Researcher: The target is a DUF982 domain-containing protein from the Sinorhizobium/Ensifer group.

Target sequence: MYEIPWSKPVNINMLDGRCRTVVGPLDAMHCLQSEWPVRDGAYYGCAIRACNAALKRRKRPEDARAAFIAALREAFLTVVPMQEEGHGPRPLE

Starting binder: MSREELIMLVDKTLDEIDKVMRPLMINGSEEVMEEEKELGKLIMQLLRIEDKAENDPNADIDELMKELEELVKKKEEVVKVIEAKKAAEENQ

The predicted pose of the binder on its target:
Amino acid sequence: MYEIPWSKPVNINMLDGRCRTVVGPLDAMHCLQSEWPVRDGAYYGCAIRACNAALKRRKRPEDARAAFIAALREAFLTVVPMQEEGHGPRPLE
Amino acid sequence: MSREELIMLVDKTLDEIDKVMRPLMINGSEEVMEEEKELGKLIMQLLRIEDKAENDPNADIDELMKELEELVKKKEEVVKVIEAKKAAEENQ
């Protein structure tokens, strides 16, 4: 099975303080299946399914990226901005 | 009833759930938070059925189809509640 890189990777602050760059649905699947803190939430399954479908070329990789971000938010994991995002999500919460 | 037909039906059901959940993710969902959580549980159960159908040569396809039918009914119930709540919200 081969990675399908997203045009913009997703940078995550993990709960243990580690920072991880997730480059596509294969990498995202590894995250979801190994150390994911919230597996009984609404969007965990969505992310699993969307990433698997993207790897099978049945869905666009960018749809999997959106689903993965929803699962991150549900797990209270912070998406770390690339260079431009130091301001974007700060007013929310 | 074939293994492939079961897999196609599971995938169709997952697509239907995704179409419901995607706008909830965008527009906020506090009124339907329990329904979203129920849909998430259904997704995981549907994925288990699909995995068994794809990877377990000893899987009982008729039993998996029965399980799928129960999950589809539950999905329809949860979606109706979501749609009713969204319709009420729109009229306010």

Modeller: Every structure and outcome here is predicted by a model, not measured in an experiment.

Researcher: The first candidate changes D to E at position 11 and M to E at position 25, in binder helix 1. D11 makes a salt bridge and backbone hydrogen bond with target R49; M25 rests against target Y43 and A70.

Modeller: It is a better predicted binder and becomes the reference. E11 bridges target R49 and R58, while E25 grazes target R73. Binder I43, M44 and E50 gain contacts with target R49, I48 and K56, respectively. Glutamate's longer reach at 11 may help, but neither edit is isolated.

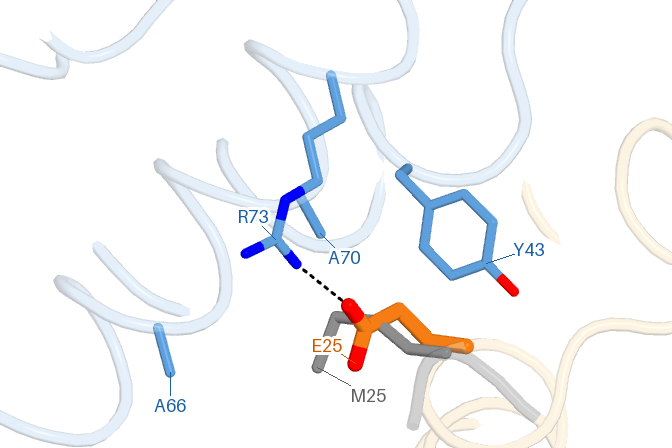
M to E at position 25, old side chain gray and new orange, with target Y43, A70 and R73 in blue. Dashes in these pictures mark polar contacts in a single prediction; the text follows the consensus of the predictions, so the two can differ.

Researcher: What about K to L at position 86, in helix 3? The lysine has no lasting target contact.

Modeller: Predicted binding is about the same, so the reference stays. Leucine also makes no lasting contact, which probably explains it.

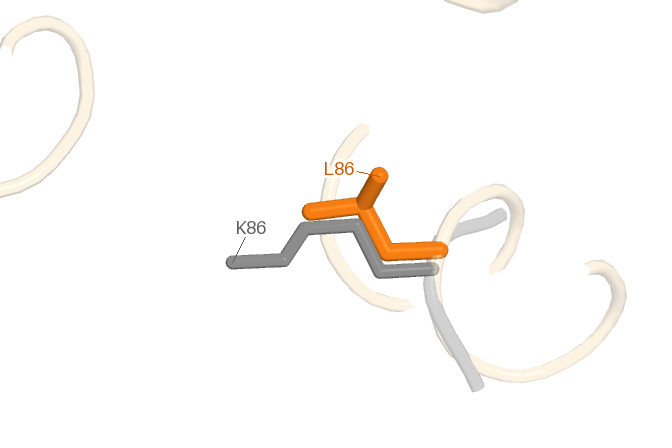
K to L at position 86, with no target residue nearby.

Researcher: And D to W at position 15? This helix 1 aspartate pairs with target R49 and K59.

Modeller: That gives a far poorer predicted binder, with no reliable placement. Tryptophan probably sacrifices both salt bridges while adding awkward bulk.

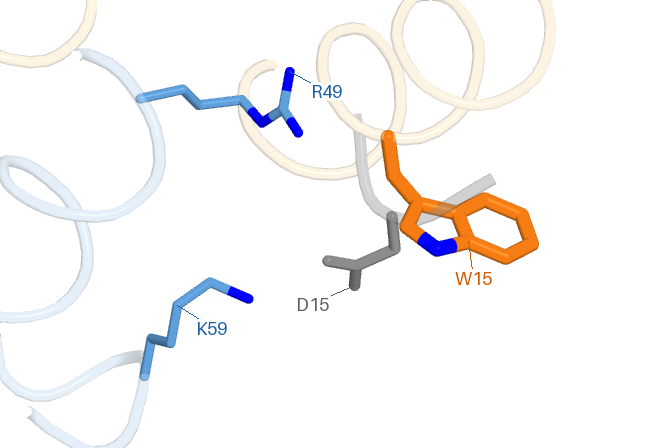
D to W at position 15, beside target R49 and K59.

Researcher: In helix 2, E50 forms salt bridges with target K56 and R58. What does E to R at position 50 do?

Modeller: The candidate is a much poorer predicted binder. It docks differently, with R50 against target M1 and Y2, hydrogen-bonding to M1's backbone. Repulsion from the original basic partners is a likely cause.

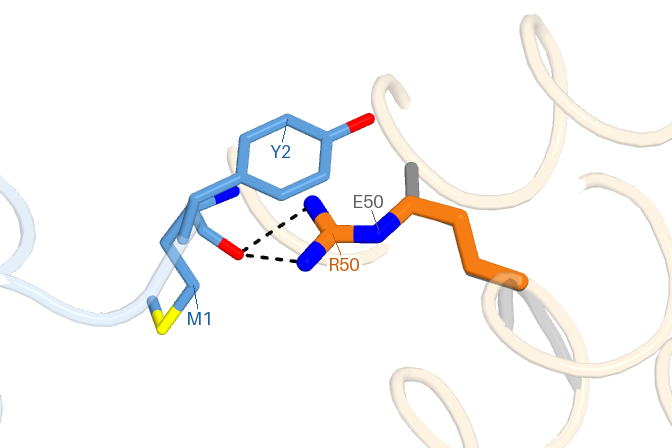
E to R at position 50 near target M1 and Y2, with the old binder overlaid on the new pose.

Researcher: How about L to F at position 14 with E to R at position 25? In helix 1, L14 leans on target R49 and E25 grazes target R73.

Modeller: Together they make a far poorer predicted binder, without a dependable pose. The ring might crowd R49, or the new arginine might repel R73.

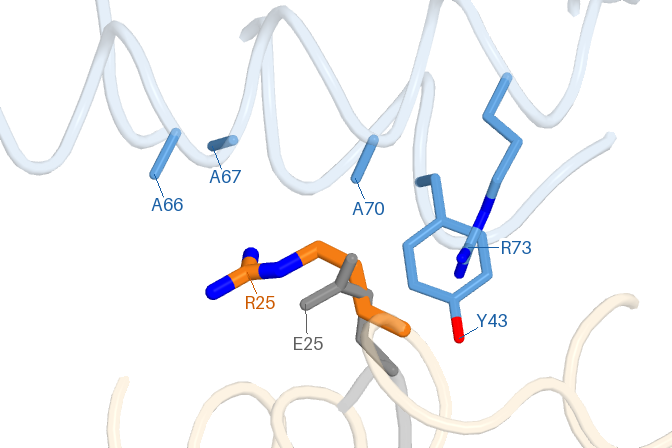
E to R at position 25, with target Y43, A70 and R73.

Researcher: Take E to R at position 11 and L to P at position 47. E11 bridges target R49 and R58; L47, in helix 2, lies against target I48 and R49.

Modeller: This is a much poorer predicted binder, and its placement is uncertain. Either charge reversal or proline's disruption of the helix could be responsible.

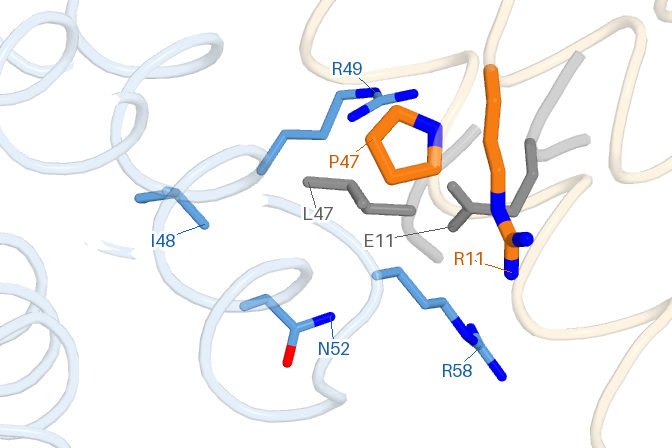
E to R at position 11 and L to P at position 47, with target I48, R49 and R58.

Researcher: What of R to F at position 22, I to L at position 43 and M to K at position 44? R22, in helix 1, has no persistent partner. In helix 2, I43 touches target G45, C46 and R49, and M44 touches target Y44, G45 and I48.

Modeller: A far poorer predicted binder results, with no clear docking. Lysine may suit that nonpolar patch badly, though the other edits could contribute.

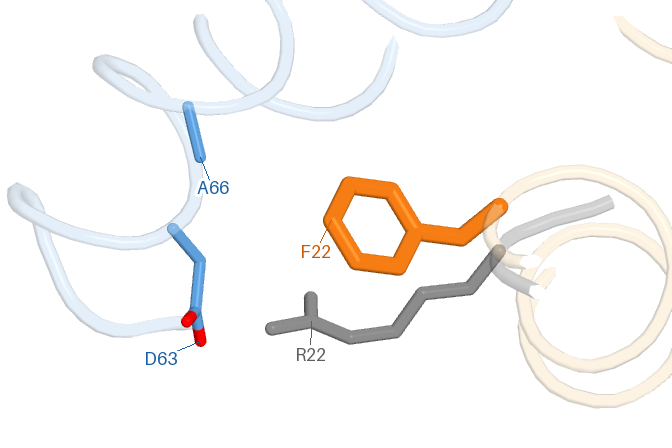
R to F at position 22, overlaid on the earlier pose near target D63 and A66.

Researcher: Consider E to D at position 11, D to Q at position 15 and M to R at position 21, all in helix 1. The acids together engage target R49, R58 and K59; M21 nestles against target A42, Y43 and C46.

Modeller: It is a much poorer predicted binder and cannot be placed reliably. The starting binder accommodates D11, so I suspect the lost charge at 15 or the new charge at 21.

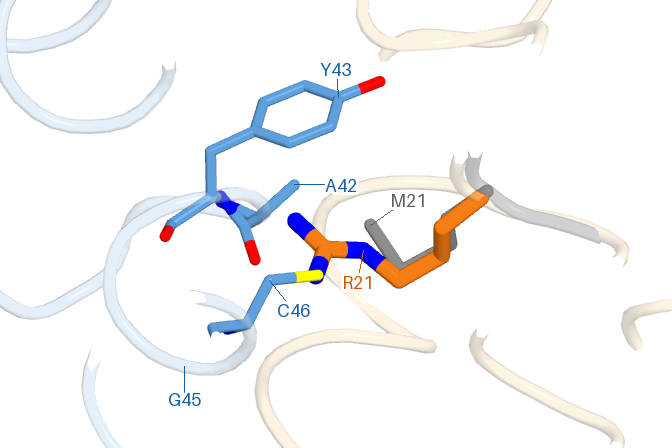
M to R at position 21, overlaid on the earlier pose beside target A42, Y43 and C46.

Researcher: And E to K at position 50, replacing the partner of target K56 and R58?

Modeller: Lysine makes a far poorer predicted binder, with no convincing pose. As with arginine, positive charge seems unwelcome opposite these basic residues.

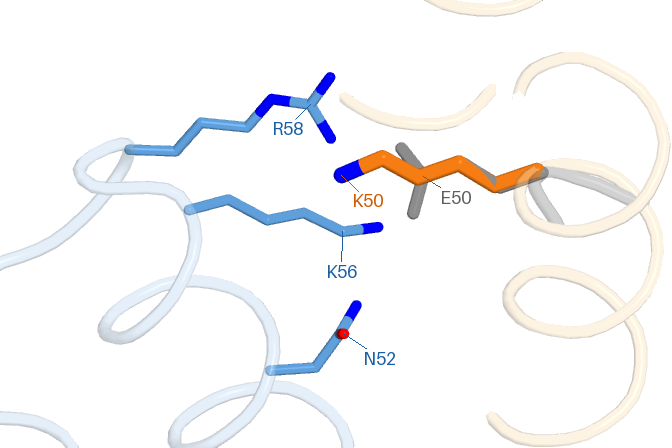
E to K at position 50, overlaid on the earlier pose beside target K56 and R58.

Researcher: What happens with L to D at position 14 and D to E at position 15? Both old residues contact target R49, and D15 also reaches target K59.

Modeller: The pair yields a much poorer predicted binder whose docking is unresolved. Extra negative charge may not replace leucine's packing, or the longer acid at 15 may fit badly.

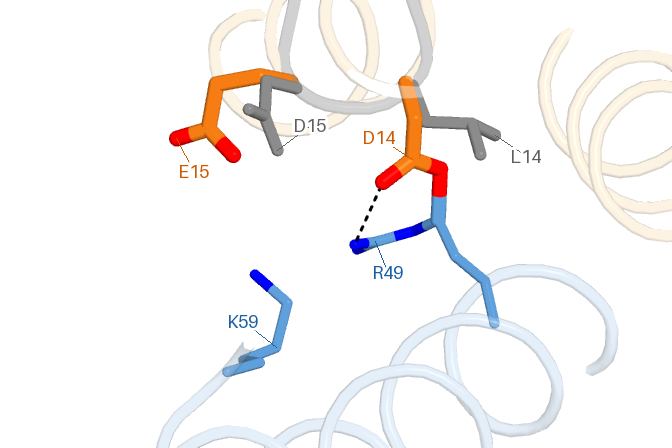
L to D at position 14 and D to E at position 15, with target R49 and K59.

Researcher: Next come I to V at position 7, M to L at position 44 and I to V at position 49. I7, in helix 1, brushes target R58. In helix 2, M44 covers target Y44, G45 and I48, while I49 has no regular target contact.

Modeller: This is a better predicted binder, and all three edits enter the reference. The contacts are essentially unchanged, so they don't explain the gain. Leucine may fit its patch more snugly, but it isn't tested alone.

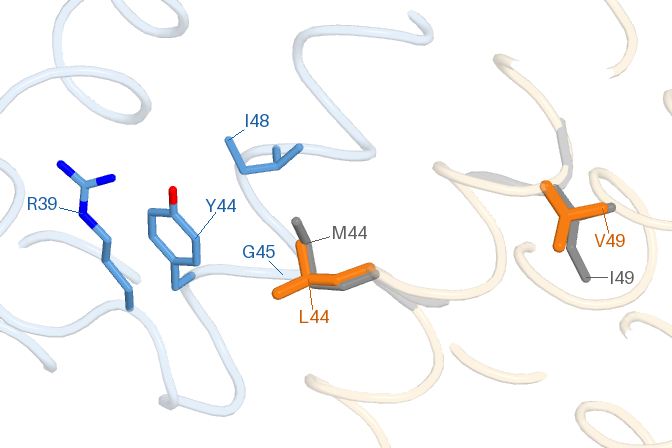
M to L at position 44 and I to V at position 49, with target Y44, G45 and I48.

Researcher: How does E to A at position 36 fare? This helix 2 glutamate lies against target Y43 and hydrogen-bonds to it.

Modeller: Alanine gives a better predicted binder, now the reference. A36 only skims target A42, but binder M21 gains a backbone hydrogen bond with target Y43, and binder M33 settles against that tyrosine. The smaller side chain probably lets its neighbours close in.

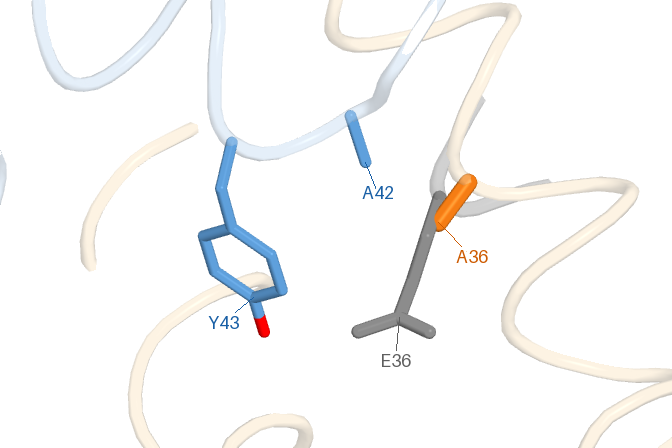
E to A at position 36, beside target A42 and Y43.

Researcher: Then A to V at position 36 with E to W at position 50? A36 skims target A42; E50 bridges target K56 and R58.

Modeller: That candidate is a far poorer predicted binder. It sits differently, with V36 on target R49 and W50 on target M1. Losing E50's salt bridges is a plausible cause, though valine may contribute.

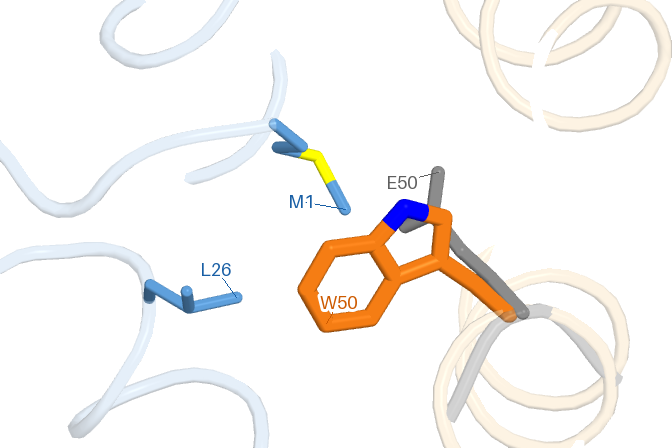
E to W at position 50 near target M1 and L26, with the old binder overlaid on the new pose.

Researcher: What about D to L at position 15, M to Y at position 33 and E to V at position 50? D15 pairs with target R49 and K59, E50 with target K56 and R58, and M33, in helix 2, touches target Y43.

Modeller: They produce a much poorer predicted binder with no trustworthy pose. Removing two acids likely leaves the basic patch short of partners; tyrosine's effect can't be separated.

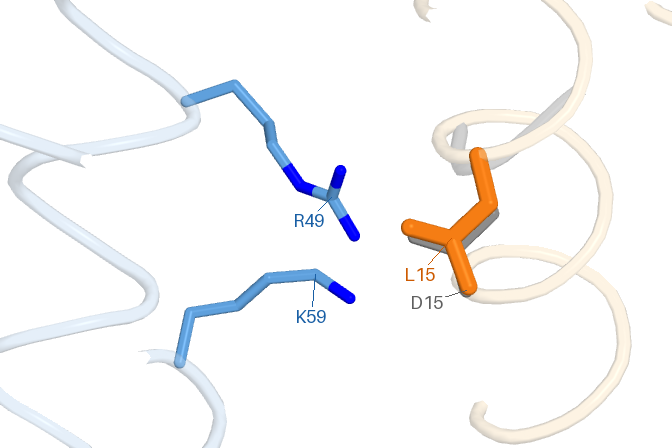
D to L at position 15, overlaid on the earlier pose beside target R49 and K59.

Researcher: And L to F at position 47, where leucine meets target I48 and R49?

Modeller: This edit alone makes a far poorer predicted binder, lacking a settled placement. Phenylalanine is hydrophobic too, so size or shape probably matters here.

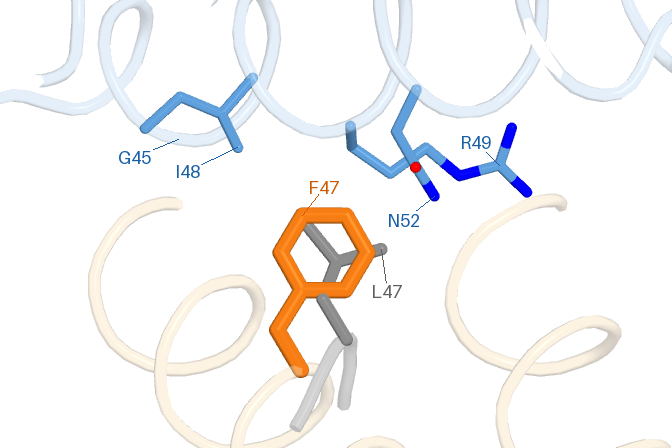
L to F at position 47, among target G45, I48, R49 and N52.

Researcher: Suppose we have D to E at position 18 and L to M at position 44. D18, in helix 1, pairs with target R49; L44 covers target Y44, G45 and I48.

Modeller: It is a poorer predicted binder. E18 lies against target R49 and bridges both it and target K59, while M44 lacks the contact with target G45. That fits a preference for leucine at 44, without isolating it.

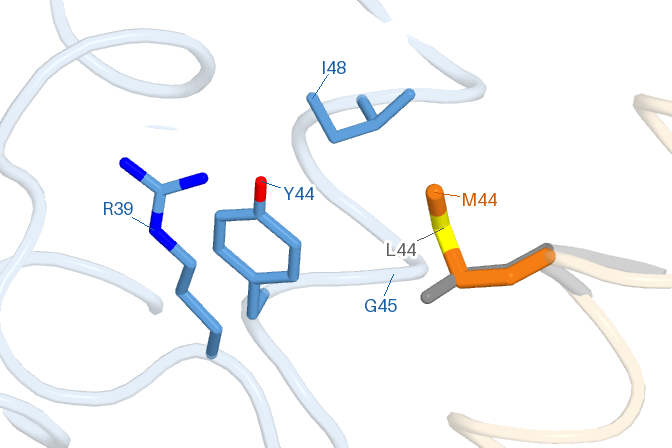
L to M at position 44, beside target Y44, G45 and I48.

Researcher: How about K to I at position 37 and E to W at position 54, in helix 2? K37 lightly contacts target D40, G41 and A42; E54 bridges target K56 and R58.

Modeller: The result is a much poorer predicted binder that cannot be positioned with confidence. Losing E54's charge pairing seems the likelier cause, but either edit could matter.

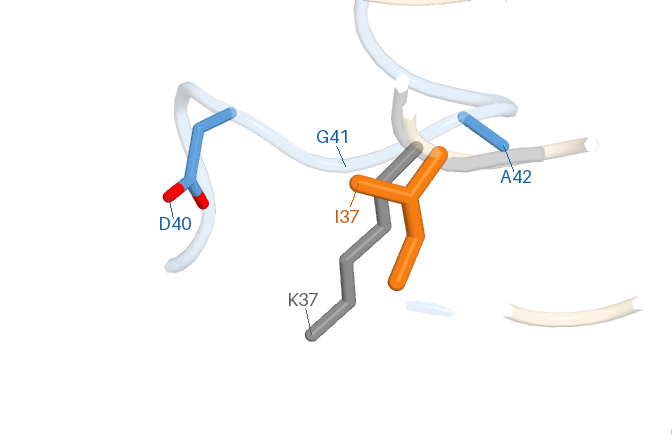
K to I at position 37, near target D40, G41 and A42.

Researcher: Which design is best overall, and what does this target want?

Modeller: The reference carrying V7, E11, E25, A36, L44 and V49 is best, a far better predicted binder than the start, with a confidently modelled interface.

Final binder: MSREELVMLVEKTLDEIDKVMRPLEINGSEEVMEEAKELGKLILQLLRVEDKAENDPNADIDELMKELEELVKKKEEVVKVIEAKKAAEENQ

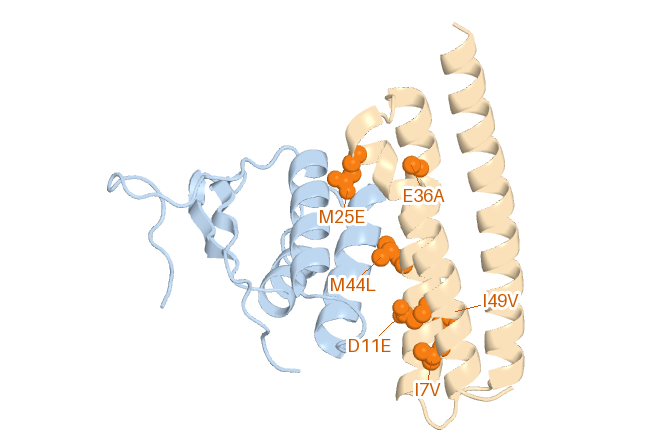
The final complex, with the target pale blue, the binder pale orange and side chains that differ from the start as orange spheres.

Modeller: The predictions favor acids facing the target's basic patch. Binder E11, D15 and D18 surround target R49, with E11 also reaching target R58 and D15 target K59. Binder E50 and E54 pair with target K56 and R58.

Alongside, they favor medium-sized nonpolar side chains, binder L14, M21, I43, L44 and L47, against the target helix from A42 to R49. Binder M21, E25 and M33 gather around target Y43, apparently helped by a small residue at 36.

They argue most directly against positive charge at binder position 50 and bulky rings at 15 or 47. Less certainly, since those edits come in combinations, they disfavor removing the acids at 11 and 54, placing charge at 14, 21 or 44, and putting proline at 47.